Q: The target is a Schistosoma protein with a ubiquitin-like protease domain.

Its sequence, possibly just that domain, is: MSSDIVLNFHESLLRKDDLETLEEGCFVNDNIITFQLEYLRHTKLCHSSNILLIDPAASQLLKLVDVESAGMVLDPLECKSKDWVFIVVNDSTSQDSSGGCHWSLLVYSPLLVCAYYFDSLNSSPNYSQAVLLCDKLSTYFGVSSVDVNLPNVIKQSNGYDCGIFCMVFIETICDMILENDFSWRVTLAFDKVSRQVMCKRKSLLECINGLRTSDARAGL

The starting minibinder is: MSKKLRKTRDIIKILRRLIAQTERSLAAGKKNKIMHNRHYLRPLNKLLDEFEELEKEVEEEDRRDAQ

Computed backbone of the complex, before any changes:
């Protein structure tokens, strides 16, 4: 049964069950991540043309297509014109699987011919998936190989916040790029990330509710 | 059939498999914590619609090129 729609925000649609994954102790789902990316596109990144955020569903498709078909997924996103490509990585590996249980982040730079991998766990199967995605991107851009760098990043202390960390990593790195701060390529701002992770579930719910209130009043 | 049409149809096949697996998981009542809820179907169906539209465009291009 479909849950009630609670917000339609550009290319992102949220239902009641999606918001329930923001409760403490729950794994956030891909629709929450998709909303966060769409929100960034229309707020912090609305005047930035050099950053590409690839949605979870497109990332999964990109992982599953053969390398010669990657352009069919990436060209419509104008990927060749981007300085920074952000890809959320899920640990699902099968065409017959609809997903896994861990979120991490790959940031690819075609100009620097390098990639950066961010994982709030010390070890996860996502790393091998990130390497495969990196190889597809390198072939797409016409480069022979790319080192996957592992910047220092704060690790999660519970078993369910990987999606929260992933969203905070994305937002923090985007903020730093916009400020011409590239220190995240070595160490991602531990104190800033820690503070944002602590309040992300609450702040995201408040953001969604604020957008719902604005829609209801505009509809009169 | 052109190489582009074959690639497009392969992508459509992958998307249909992902959609079918998600539907089977939902029909079986499986709870999912991260990726597997009914709302995963909406982004997958949107991608499928886009590639099906591309398929129509490429089929027309191939017909024109064959003339």

Where does the binder sit?

A: Its first helix lies against a hydrophobic patch formed by target L61, L64, V65 and M72. Its loop reaches target F27, D30 and W103, and its second helix passes target E11, R15 and A57. All structures and outcomes here are computed, and none is confirmed by experiment.

Q: The first step swaps binder Q21->A. In the first helix, Q21 rests against target D96 and S97. What happens?

A: It comes out behind in the prediction. The binder sits differently, with A21 just grazing target P76, so glutamine may help position the starting design.

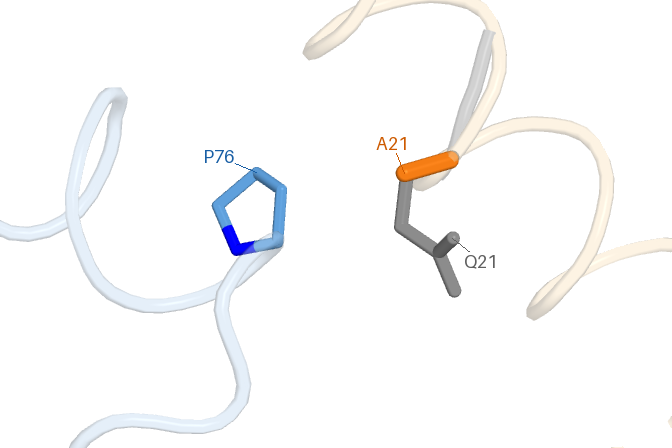
Q21->A is shown near target P76, with the old binder overlaid on the new pose, the old side chain gray, the new orange and target residues blue. Here and below, any dashes link polar atoms that lie close in one sampled model; the text follows the consensus of the predictions, so the two can differ.

Q: What about L15->Y + R38->L + Y40->H? L15 meets target L61, R38 skims target M1, S3 and D17, and Y40 meets target D30.

A: This is predicted to be severely damaging. No reliable placement emerges, so contacts cannot tell which swap is responsible.

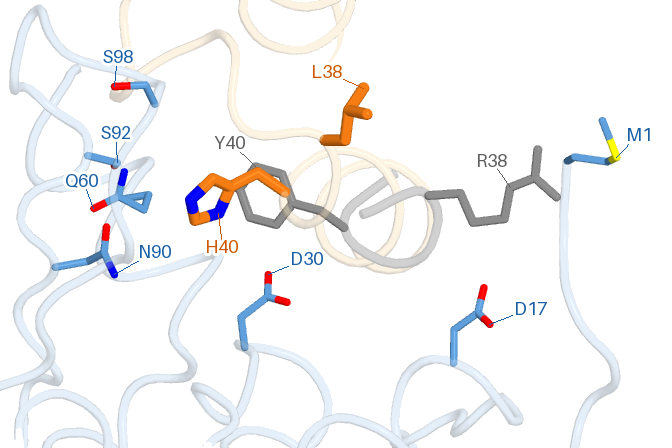
Y40->H + R38->L appear with target residues including D17, D30 and Q60.

Q: And K4->Y + L15->W, where K4 brushes target M72 and L15 contacts target L61?

A: It is far inferior by the score, again without a dependable pose. Both aromatic replacements of L15 may crowd the patch, though neither is tested alone.

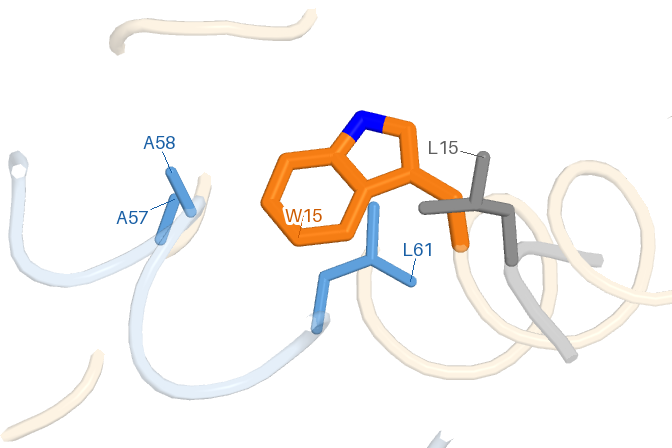
L15->W is drawn with target A57, A58 and L61.

Q: Next is T8->V + R42->L. T8 hardly reaches target M72, while R42 lies against target L13, near the similarly charged target R15.

A: The pair is predicted to be tolerated, but is not kept. V8 meets target M72 and L42 retains target L13, while the binder shifts, parting H39 from target D18 and Y40 from target D30. Gains and losses may cancel.

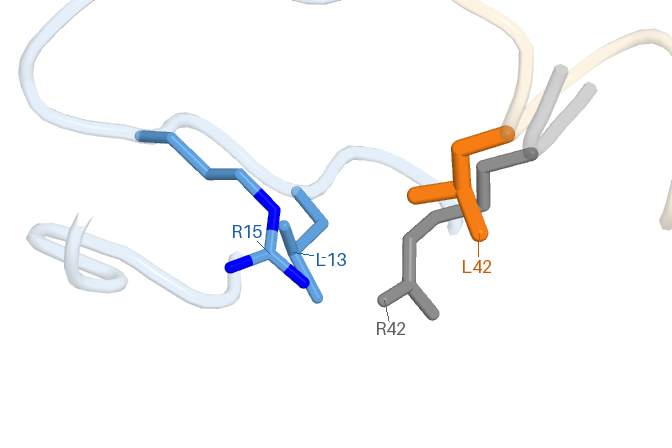
R42->L appears beside target L13 and R15.

Q: How does I14->W + R38->Y + K46->R fare? I14 contacts target L64 and V65, R38 grazes the target's N-terminus and D17, and K46 forms a salt bridge with target E11.

A: It is predicted to diminish binding sharply. The pose is uncertain, leaving the cause open, although tryptophan may be too bulky at position 14.

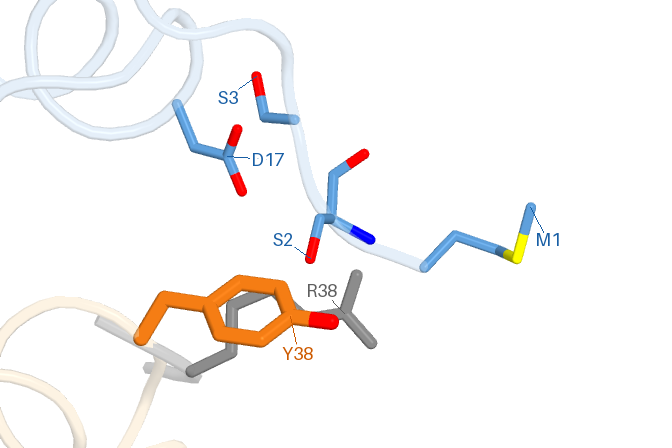
R38->Y is overlaid on the earlier pose, with target M1, S2, S3 and D17.

Q: In the loop, K33 has no steady partner and M35 nestles against target D30, N90 and W103. What does K33->Y + M35->S do?

A: It comes out about level in the prediction, so the start remains the best design so far. Y33 reaches target C101, perhaps offsetting the contacts that the short serine gives up.

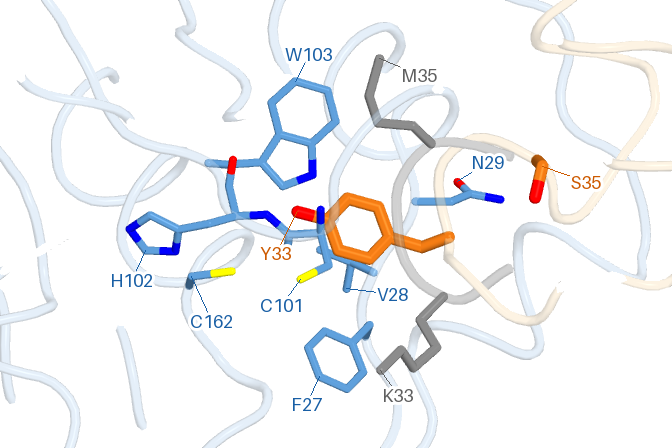
K33->Y + M35->S are shown with target residues including F27, C101 and W103.

Q: Take L44->M + L47->N + L54->V in the second helix. L47 rests on target A57, which L44 only brushes, and L54 grazes target M72.

A: The variant falls far behind in the prediction and has no trustworthy pose. These leucines may support the binder's own fold, but their roles cannot be separated.

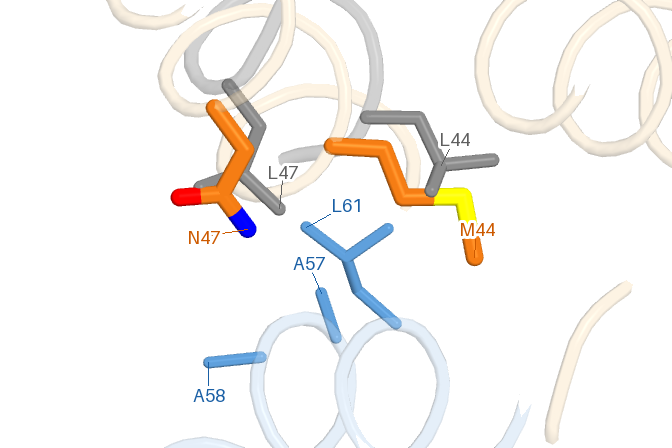
L47->N + L44->M appear with target A57, A58 and L61.

Q: What of S25->E + P43->Q? S25 lightly touches target S98, as P43 does target N31 and A57.

A: This is predicted to boost binding greatly and becomes the best design so far. E25 hydrogen-bonds to the side chain and backbone of target S98, and Q43 settles against target A57. In the loop, N32 gains a hydrogen bond to target S98, H36 gains one to target D17, and I34 reaches target H102, although H39 and Y40 lose some packing. Both the new bonds and the removal of a helix-disrupting proline could contribute.

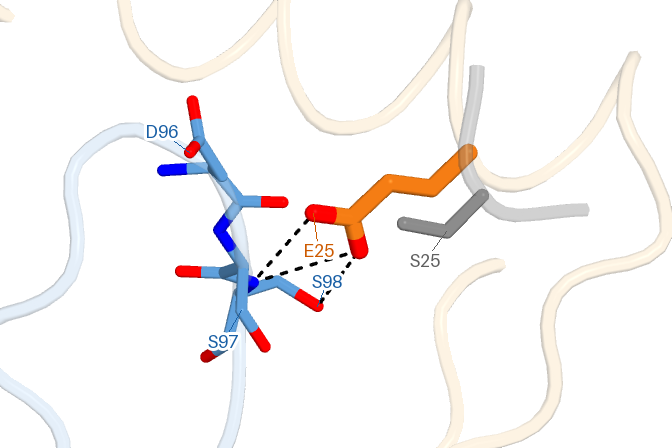
S25->E is drawn with target D96, S97 and S98.

Q: On that design, what does K7->Q do? K7 contacts target E68 and S69, hydrogen-bonding to the former's backbone.

A: The swap is predicted to be tolerated and is not carried forward. Glutamine keeps the backbone bond, suggesting that the positive charge is dispensable.

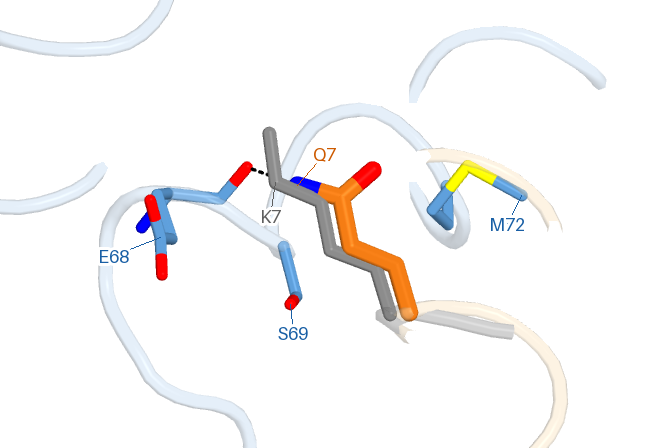
K7->Q appears with target E68, S69 and M72.

Q: And L18->M, where the leucine leans on target L64 from the first helix?

A: It is superior by the score and is kept. M18 spans target Q60, L61 and L64, probably because its flexible, unbranched chain follows the surface better. Meanwhile K7 gains target M72 and I11 loses target V65.

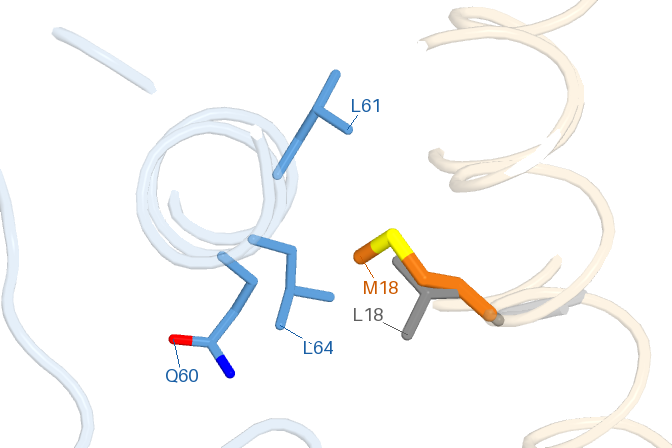
L18->M is shown with target Q60, L61 and L64.

Q: Loop residue I34 sits against target F27 and G100 through W103, and shares a backbone hydrogen bond with target D30. What follows from I34->K?

A: The swap is predicted to be highly damaging. K34 finds no lasting partner, the binder shifts, and neighboring N32 and K33 lose contacts too. A charged side chain probably suits this largely aromatic site poorly.

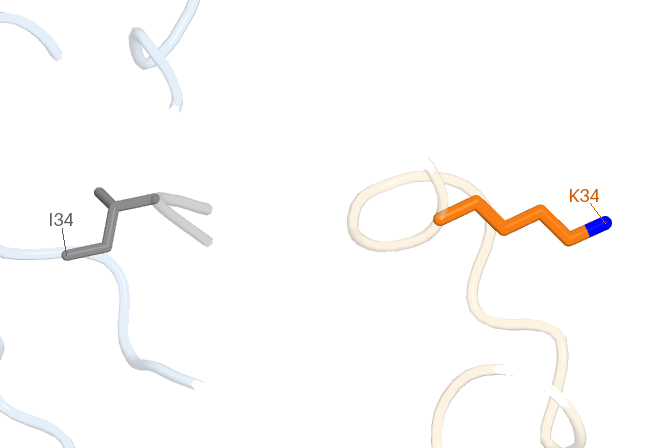
I34->K is shown with the old binder overlaid on the new pose and no target residue close enough to draw.

Q: Consider Q21->A + H36->S + E50->Y. Q21 touches target S97, and E50 has no regular partner. H36 contacts target N29 and hydrogen-bonds to target D17 and, through its backbone, target D30.

A: Together they are predicted to be advantageous, giving a new best design so far. A21 meets target D96, S36 keeps the backbone bond, and Y50 lies on target P76. Binder R17 also gains a salt bridge to target D96, while the loop loses packing against target G99. No single swap can take the credit. Since Q21->A alone is inferior on the starting design, its effect may depend on context or be outweighed here.

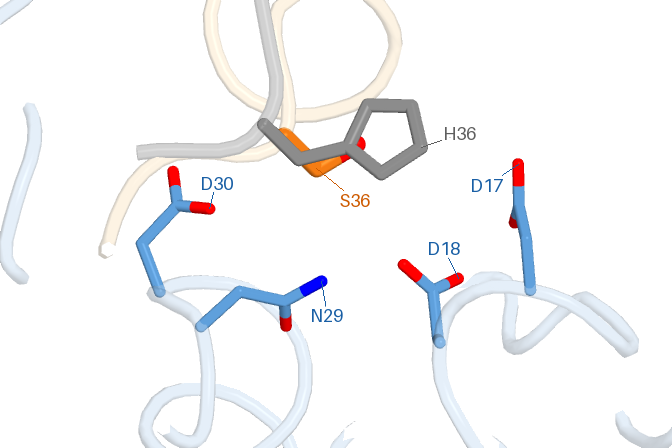
H36->S appears with target D17, D18, N29 and D30.

Q: With Y50 against target P76, how does Y50->F compare?

A: The two are about equal by the score, and tyrosine stays. F50 makes the same contact, so the ring probably matters more than the hydroxyl.

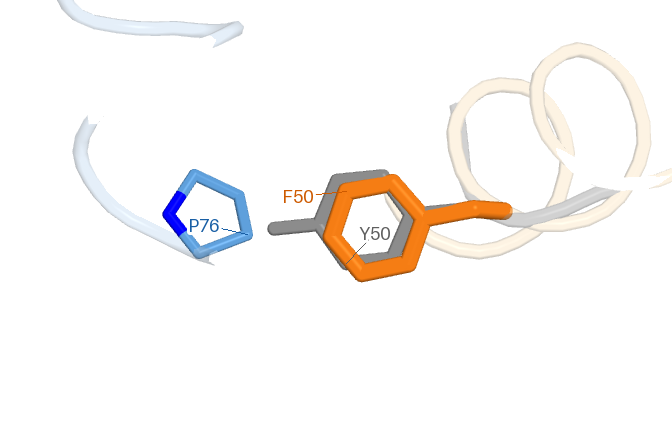
Y50->F is drawn beside target P76.

Q: What about A21->K, where the alanine touches target D96?

A: The prediction is essentially unchanged, and alanine stays. K21 forms a salt bridge with target D96 while R17 loses its own, apparently trading one bridge for another.

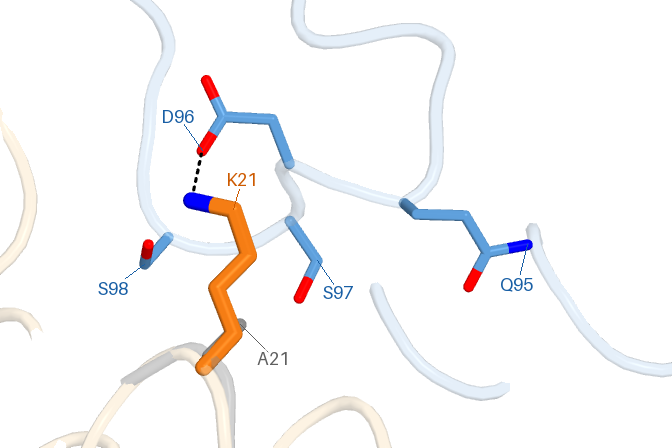
A21->K is shown with target Q95 through S98.

Q: And K7->R + E25->R + Y50->E? K7 contacts target E68 and M72, E25 hydrogen-bonds to target S97 and S98, and Y50 covers target P76.

A: This step comes out behind in the prediction. The binder adopts another pose, with R7 bonding to the backbone of target L64, R25 forming salt bridges to target E11 and E38 near the positive target R41, and E50 scarcely reaching target M72. Losing the E25 bonds and the aromatic contact may both matter.

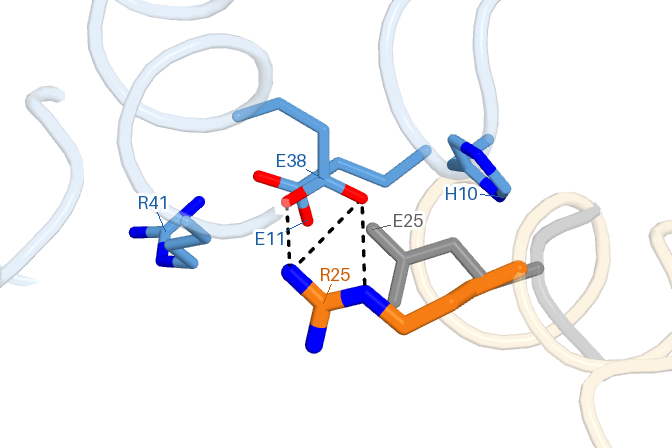
E25->R appears with target H10, E11, E38 and R41, with the old binder overlaid on the new pose.

Q: Which design is best overall?

A: The one carrying L18->M + Q21->A + S25->E + H36->S + P43->Q + E50->Y. It is far superior to the start by the score, and its interface is confidently modelled.

Its sequence is: MSKKLRKTRDIIKILRRMIAATERELAAGKKNKIMSNRHYLRQLNKLLDYFEELEKEVEEEDRRDAQ

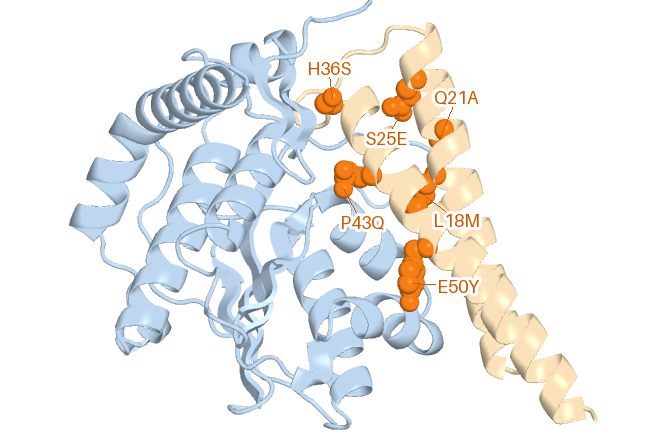
The final complex shows the target in pale blue and the binder in pale orange, with side chains that differ from the start as orange spheres.

Q: What does this target want from a binder?

A: The predictions favor aliphatic side chains at binder positions 11, 14, 15 and 18 against the patch around target L61 and L64, with methionine preferred to leucine at 18. They favor a hydrophobic I34 among target F27, H102 and W103. As parts of combined swaps, they also favor a hydrogen-bond acceptor at 25 facing target S98, glutamine over proline at 43, and an aromatic ring at 50 on target P76.

Position 7 accepts glutamine, and in the final design position 21 accepts lysine. The clearest thing to avoid is lysine at 34. Large aromatics at 14 or 15, arginine at 25 and asparagine at 47 also look unfavorable, though each is seen only alongside other swaps.